This site poses a mixed chemical problem: exposed hydrophobic side chains on its strands lie among lysines, acidic groups and amides, with a helix alongside. A binder has to cover the greasy surface while accommodating its polar neighbours. The target is a pyridoxamine 5'-phosphate oxidase putative domain-containing protein from Winkia, and the binder is an antibody Fv.

Target sequence: MSIPVPFTSLAQVLKNYNSATLITLREGGFAKVMTVDPILKGGKILVANPRQSIKQNVAANNHVTLLWQPLQRHGWTLIVDGYGTIVADLLEIQMHSGMLHRPRAHGDGPAATVY

Starting Fv: VH: EVQLVESGGGLVQPGGSLRLSCAASGFTYEFDSNHWVRQSPGKGLEWVARIFILDGDTRYADSVKGRFTISADTSKNTAYLQMNSLRAEDTAIYYCSRYVFDSFELDAYWGQGTLVTVSS VL: DIQMTQSPILLSASVGDRVTITCRASQDIYKGLAWYQQRTNGSPRLLIYSANTLESGVPSRFSGSRSGTDFTLTISSLQPEDIADYYCQQIFSTPYTFGAGTKVEIK

Modelled complex:
């Protein structure tokens, strides 16, 4: 089950979430997966002070994914794909797409935030 | 408008200490970093340290590790550079620089610098 | 540490000339390079970041380019107010090292 989330709704949707998981792509290996606390500013998603390995991944391949797990059992996972840019100690992410997702088997969980 | 004003420079003997301040005026930004960059005659610009304001993460040039400490007081919108065990080679103009991300560009602000002289 | 080799050290040119300053990084820094201008008795001023992104308020005669680890600052038509020292800085990996600088003067 998937519900599209535009960038304009993201701030309100995020009120129901905590830390995100940032996924970046390594050349020839497993993805790099790290907990981050992104904020929204100026039409973009910002990640503070990324580790050097994240900088290298994003600089070589700008495709990134942010994932927020639901706070409640069988809630909705927020998934955002975007394009990352490294500027000094910042990772900025231009949102490409966003969605709320959960498997049909979790349909007994709480309703999605309507926006 | 953001302005940066350095203070605390002066003459000090080798082995002495100084604390530099970098007072910012304007909005407090969460996603910015404060840098110290020094310039000595004949050597040009040398990056010294930075602190990322949001999480307090610090990084240092090898030449100052263990002797200098960068810090920030967000309530005063001020960054500091505590310089201990000063050496003659630390003699320089010390600039404070602040990198601020807004929605469309990186903004970089620089103070006017404060002179530190380490001499017997 | 990443070394930034900047050249030339001194550049003399006439008003209206095309001026080119180069920096070479000792390892890949991708687009993590900034260019600064410093006039006599002044503080550094950011001209370009991310290798080729012009800072707001910087004249369009300034431009930057990248080819691998080689970076170039170009002034398409040198003006008297462009007399200054110019520095590159890599901002990809701490310590954020500077090039040695280029003094630009009018002949």
């Amino acid at each position: 089950m998937s519900i599209p989330v535009p960038f304009t709704s993201l701030a309100q949707v995020l009120k129901n979430y905590n830390s995100a998981t940032l996924i970046t792509l390594r050349e020839g290996g497993f993805a790099k997966v790290m907990t981050v606390d992104p904020i929204l500013k100026g039409g973009k998603i910002l990640v503070a002070n990324p580790r050097q390995s994240i900088k290298q991944n994003v600089a070589a391949n700008n495709h990134v994914t942010l994932l927020w797990q639901p706070l409640q059992r069988h809630g909705w996972t927020l998934i955002v794909d975007g394009y990352g840019t490294i500027v000094a100690d910042l990772l900025e992410i231009q949102m490409h797409s966003g969605m709320l997702h959960r498997p049909r088997a979790h349909g007994d969980g709480p309703a999605a935030t309507v926006y | 408008e953001v302005q940066l004003v350095e203070s605390g420079g002066g003459l000090v003997q080798p082995g002495g200490s100084l604390r530099l301040s970098c007072a910012a005026s304007g909005f407090t930004y969460e996603f910015d970093s404060n840098h110290w960059v020094r310039q000595s005659p004949g050597k040009g610009l040398e990056w010294v340290a930075r602190i990322f304001i949001l999480d307090g993460d610090t990084r240092y040039a090898d030449s100052v590790k263990g002797r200098f400490t960068i810090s920030a007081d967000t309530s005063k919108n001020t960054a500091y550079l505590q310089m201990n065990s000063l050496r003659a080679e630390d003699t320089a103009i010390y600039y404070c620089s602040r990198y601020v991300f807004d929605s469309f560009e990186l903004d970089a602000y620089w103070g006017q610098g404060t002179l530190v002289t380490v001499s017997s | 540490d990443i070394q930034m080799t900047q050249s030339p050290i001194l550049l003399s040119a006439s008003v209206g000339d095309r001026v080119t300053i180069t920096c070479r990084a000792s390892q890949d820094i991708y687009k993590g390079l900034a260019w600064y201008q410093q006039r006599t008795n002044g503080s550094p001023r950011l001209l370009i970041y991310s290798a080729n992104t012009l800072e707001s308020g910087v004249p369009s005669r300034f431009s930057g380019s990248r080819s691998g680890t080689d970076f170039t600052l170009t002034i398409s038509s040198l003006q008297p107010e462009d007399i200054a020292d110019y520095y590159c800085q890599q901002i990809f990996s701490t310590p954020y090292t500077f090039g040695a600088g280029t003094k630009v003067e009018i002949k």

Every structure and binding outcome here is computed, and none is measured. Binder residues are marked VH or VL and numbered sequentially along each chain, not by an antibody scheme; unmarked residues belong to the target. Each design is compared with the parent sequence, the best so far.

## Design 1

Problem: Classify VH F52W+S103E as affinity-enhancing, affinity-reducing or neutral.

Solution: Predicted neutral, so the parent sequence stays. VH W52 covers A48, N49, D89 and L90 just as phenylalanine does, and VH E103, like the serine, only grazes G42. VH D55 loses its hydrogen bond to N49 without evident net cost.

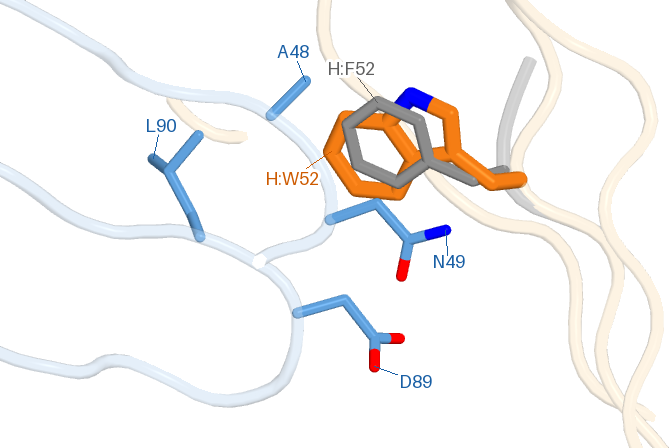
VH F52W beside A48, N49, D89 and L90, with the old side chain gray, the new one orange and target residues blue. These views use one predicted model apiece and draw its polar contacts as dashes; the text goes by what most predictions agree on, which may be fewer bonds.

## Design 2

Problem: Could VH F52W+D57T boost binding?

Solution: No, predicted binding falls sharply. In the parent, VH D57 hydrogen-bonds to N49; the variant has no reliable placement to compare. Since the tryptophan is tolerated in design 1, suspicion falls on losing the aspartate.

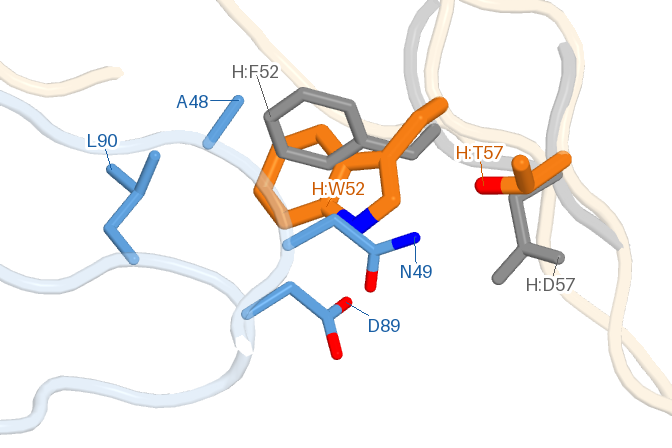
VH F52W+D57T, laid onto the parent's pose, near A48, N49, D89 and L90.

## Design 3

Problem: Would VH L54K+F101Y disrupt binding?

Solution: No, it enhances predicted binding, and both swaps enter the parent sequence. VH F101 packs against L46, L90 and E92, its backbone bonding to K41. The tyrosine instead lies against V87 and L90 and hydrogen-bonds to the D89 backbone. VH position 54 trades a faint touch on A48 for one on D37. The repositioned ring may explain the gain, but neither swap is tested alone.

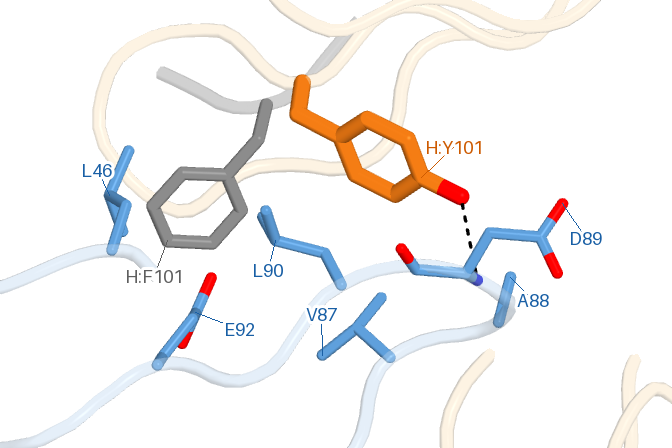
VH F101Y among L46, V87, D89, L90 and E92.

## Design 4

Problem: Is VH Y101L+L106K affinity-enhancing, affinity-reducing or neutral?

Solution: Neutral in the model, and neither swap is kept. VH L101 rests on A88, D89 and L90 but lacks the tyrosine's hydrogen bond. VH K106 retains contact with V87 and adds a salt bridge to E92, so gains and losses may cancel.

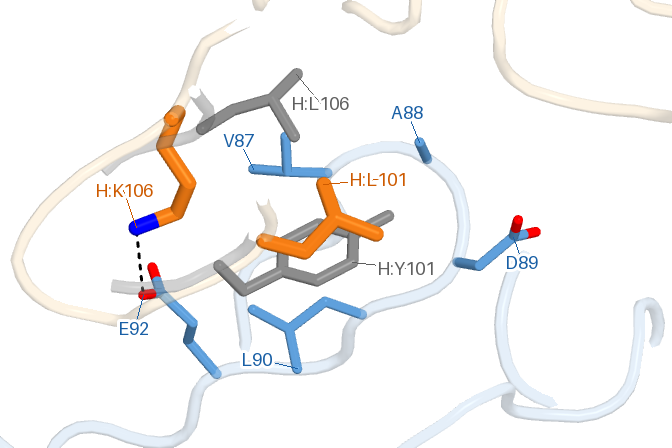
VH Y101L+L106K near V87, A88, D89, L90 and E92.

## Design 5

Problem: Could VH D55L + VL Y96F strengthen binding?

Solution: No, it is expected to reduce binding. Without its hydroxyl, VL F96 still touches D89 but loses the hydrogen bonds to K55 and D89. VH L55 gives up the bond to N49, and the binder shifts. Leaving these polar groups with fewer partners is a plausible cause.

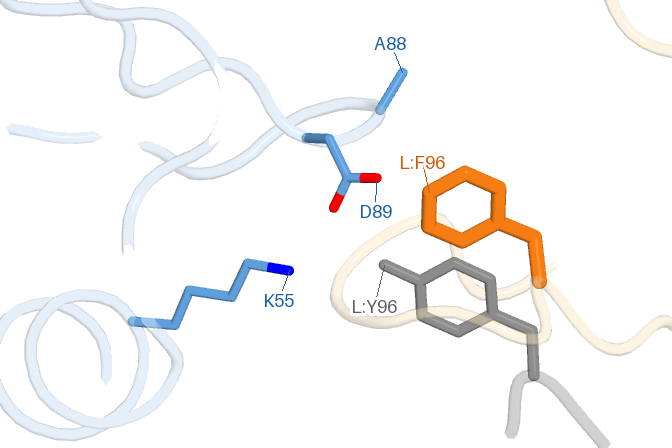
VL Y96F beside K55, A88 and D89.

## Design 6

Problem: Would VH R50N + VL Y30R disrupt binding?

Solution: Yes, modelled binding is severely disrupted. VH R50 hydrogen-bonds to N49 and forms a salt bridge with D89; the short, neutral asparagine does neither. VL R30 bonds to the A59 backbone but loses the tyrosine's contact with A60. The missing charge pair may be the larger cost.

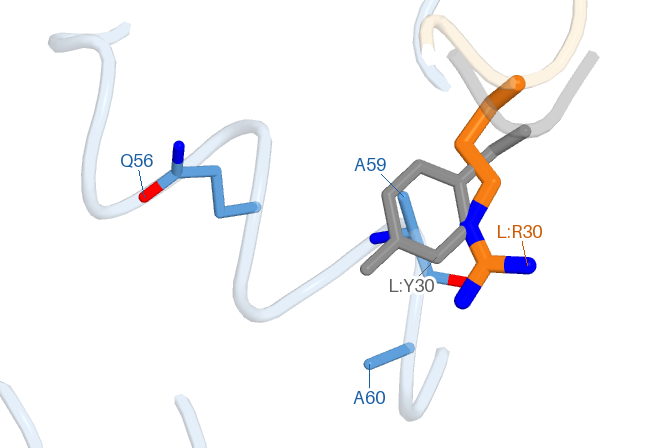
VL Y30R beside Q56, A59 and A60.

## Design 7

Problem: Classify the effect of VH F52I + VL Y30L on affinity.

Solution: Strongly affinity-reducing, by prediction. VH position 52 loses A48, VL position 30 loses A60, and VL F92 lets go of Q52 and Q56. The smaller aliphatic side chains apparently cannot span the surface that the rings cover.

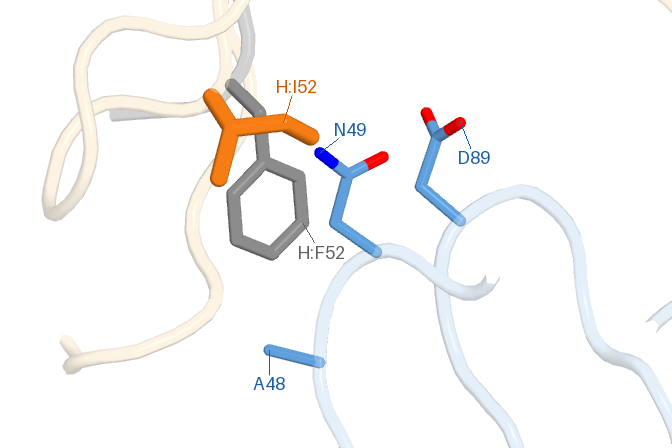
VH F52I beside A48, N49 and D89.

## Design 8

Problem: Could VH D102E+S103P boost binding?

Solution: Yes, computed binding improves, and this becomes the parent sequence. Both old residues merely brush K41. VH E102, one methylene longer, forms a salt bridge with it, while VH P103 settles against K41 and G42. Proline may also steady CDR-H3, though the two contributions cannot be separated.

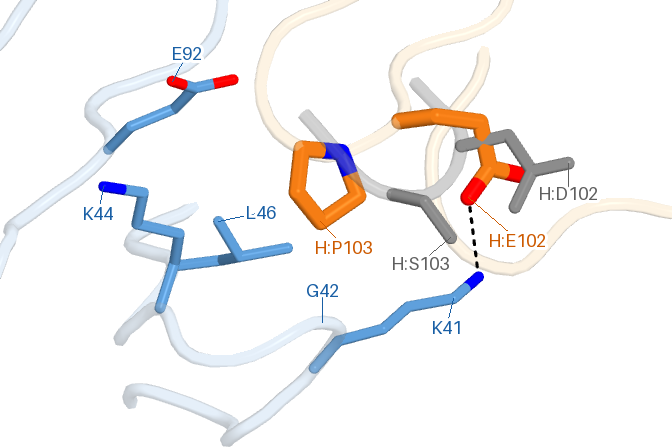
VH D102E+S103P near K41, G42, K44, L46 and E92.

## Design 9

Problem: Would VH R50N + VL Y30R disrupt binding in the updated parent?

Solution: Yes, predicted binding again drops steeply. This time the complex is too uncertain for its contacts to be read. The revised CDR-H3 apparently cannot make up for removing the arginine from N49 and D89 and the tyrosine from the helix.

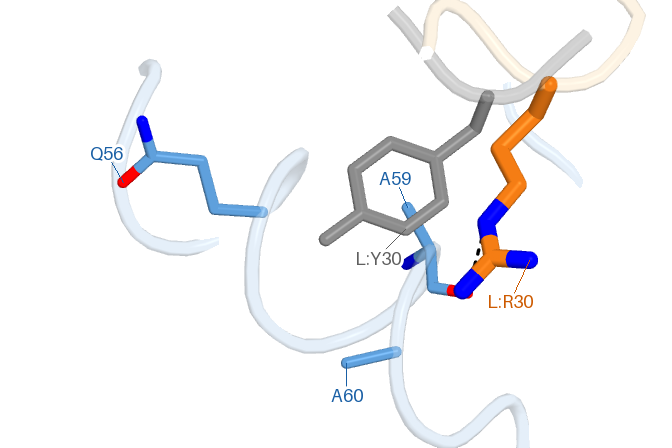
VL Y30R with Q56, A59 and A60.

## Design 10

Problem: Classify VH F52L+P103N as enhancing, reducing or neutral.

Solution: Predicted to reduce affinity. VH L52 misses A48, as isoleucine does, and VH N103 has no lasting contact where proline meets K41 and G42. VH R50 and VH D57 also lose their bonds to N49, suggesting that packing supports the polar network.

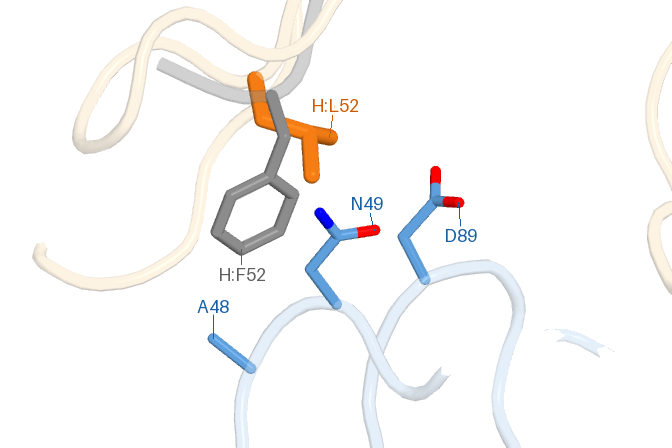
VH F52L beside A48, N49 and D89.

## Design 11

Problem: Could VH F104D + VL T94H raise affinity?

Solution: Yes, modelled affinity rises, and both swaps join the parent sequence. VH D104 replaces ring packing on K44 with a salt bridge and keeps the backbone bond to E92, despite that residue's like charge. VL H94 hydrogen-bonds to D89, whereas the threonine has no stable target contact. Either new pairing could account for the gain.

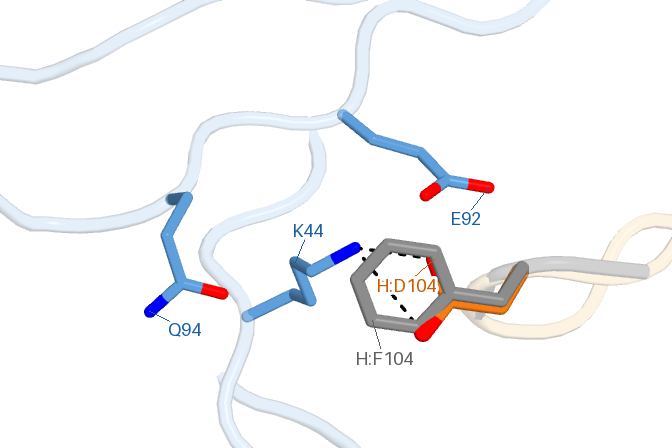
VH F104D beside K44, E92 and Q94.

## Design 12

Problem: Would VH Y101M + VL Y30H disrupt binding?

Solution: Yes, binding is predicted to weaken. VH M101 preserves the packing but drops the bond to the D89 backbone. VL H30 still covers A59 and A60 but loses the packing and hydrogen bond that the tyrosine now makes with Q56. Since design 4 tolerates losing the D89 bond, Q56 may matter more.

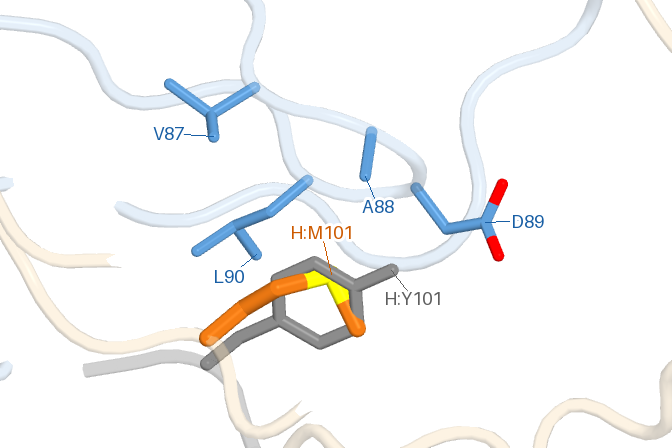
VH Y101M beside V87, A88, D89 and L90.

## Design 13

Problem: Classify the effect of VH F31L+Y101F on affinity.

Solution: Computed as neutral, so the parent stands. VH L31 holds I39 and L46 while giving up A48 and L90. VH F101 packs like the tyrosine without bonding to D89, which suggests that the hydroxyl is dispensable here and cautions against crediting it for design 3.

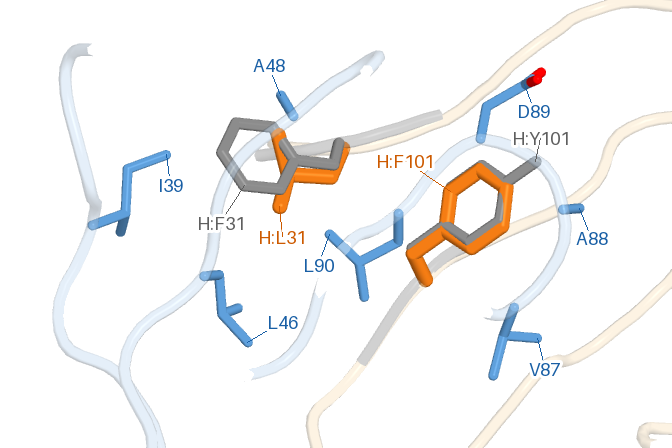
VH F31L+Y101F among I39, L46, A48, D89 and L90.

## Design 14

Problem: Could VH S33Y+Y101K boost binding?

Solution: No, expected binding declines. VH Y33 hydrogen-bonds to N49 and D89, where serine hardly reaches, but VH R50 and VH D55 lose their bonds to N49. VH K101 leaves A88 and D89 for a salt bridge with E92. The new contacts seem to displace more useful ones.

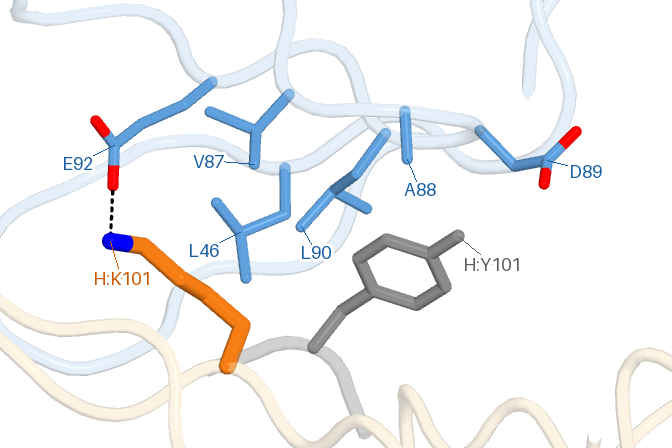
VH Y101K near L46, A88, D89, L90 and E92.

## Design 15

Problem: Would VH F31I+D104R disrupt binding?

Solution: No, predicted binding looks undisturbed, though neither swap is kept. VH I31 loses only A48. VH R104 replaces the K44 salt bridge with a like-charge approach, yet packs against that lysine and bonds to the G42 backbone. A new salt bridge from VH E30 to K41 may help compensate.

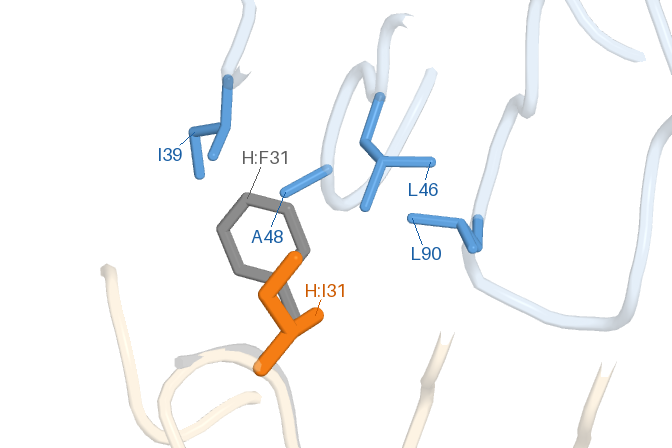
VH F31I beside I39, L46, A48 and L90.

## What the target wants

The best overall is design 11, predicted to bind far better than the start. It carries VH L54K+F101Y+D102E+S103P+F104D and VL T94H.

Final Fv: VH: EVQLVESGGGLVQPGGSLRLSCAASGFTYEFDSNHWVRQSPGKGLEWVARIFIKDGDTRYADSVKGRFTISADTSKNTAYLQMNSLRAEDTAIYYCSRYVYEPDELDAYWGQGTLVTVSS VL: DIQMTQSPILLSASVGDRVTITCRASQDIYKGLAWYQQRTNGSPRLLIYSANTLESGVPSRFSGSRSGTDFTLTISSLQPEDIADYYCQQIFSHPYTFGAGTKVEIK

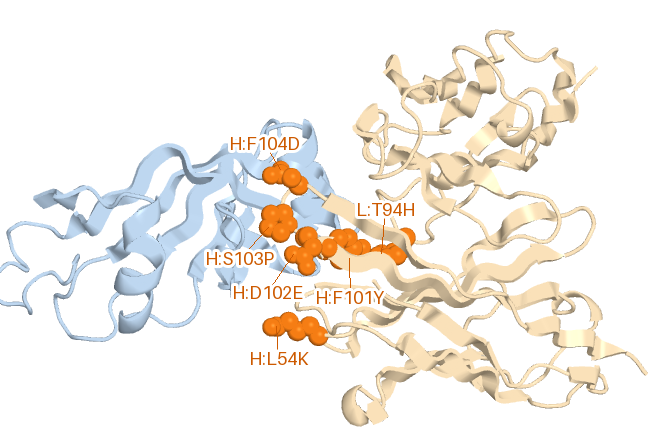
The final complex, with the target pale blue, the binder pale orange and changed side chains as orange spheres.

The predictions favor a polar network around N49 and D89, supplied by VH R50, VH D57, VL H94 and VL Y96, which also bonds to K55. They favor aromatic cover from VH position 52 over A48, and from VL Y30 and VL F92 along the helix. In CDR-H3, VH E102 and VH D104 pair with K41 and K44 around a closely packed VH P103.

There is some latitude: VH position 31 accepts several hydrophobic side chains against I39 and L46, VH position 101 tolerates phenylalanine or leucine along A88 to L90, and VH position 104 tolerates arginine. Because all swaps come in pairs, these single-position preferences remain inferences.

The predictions argue against replacing VH R50 with a short neutral residue, trading VH F52 or VL Y30 for smaller side chains, stripping several hydrogen bonds from N49 and D89, or adding bulk that displaces their existing partners.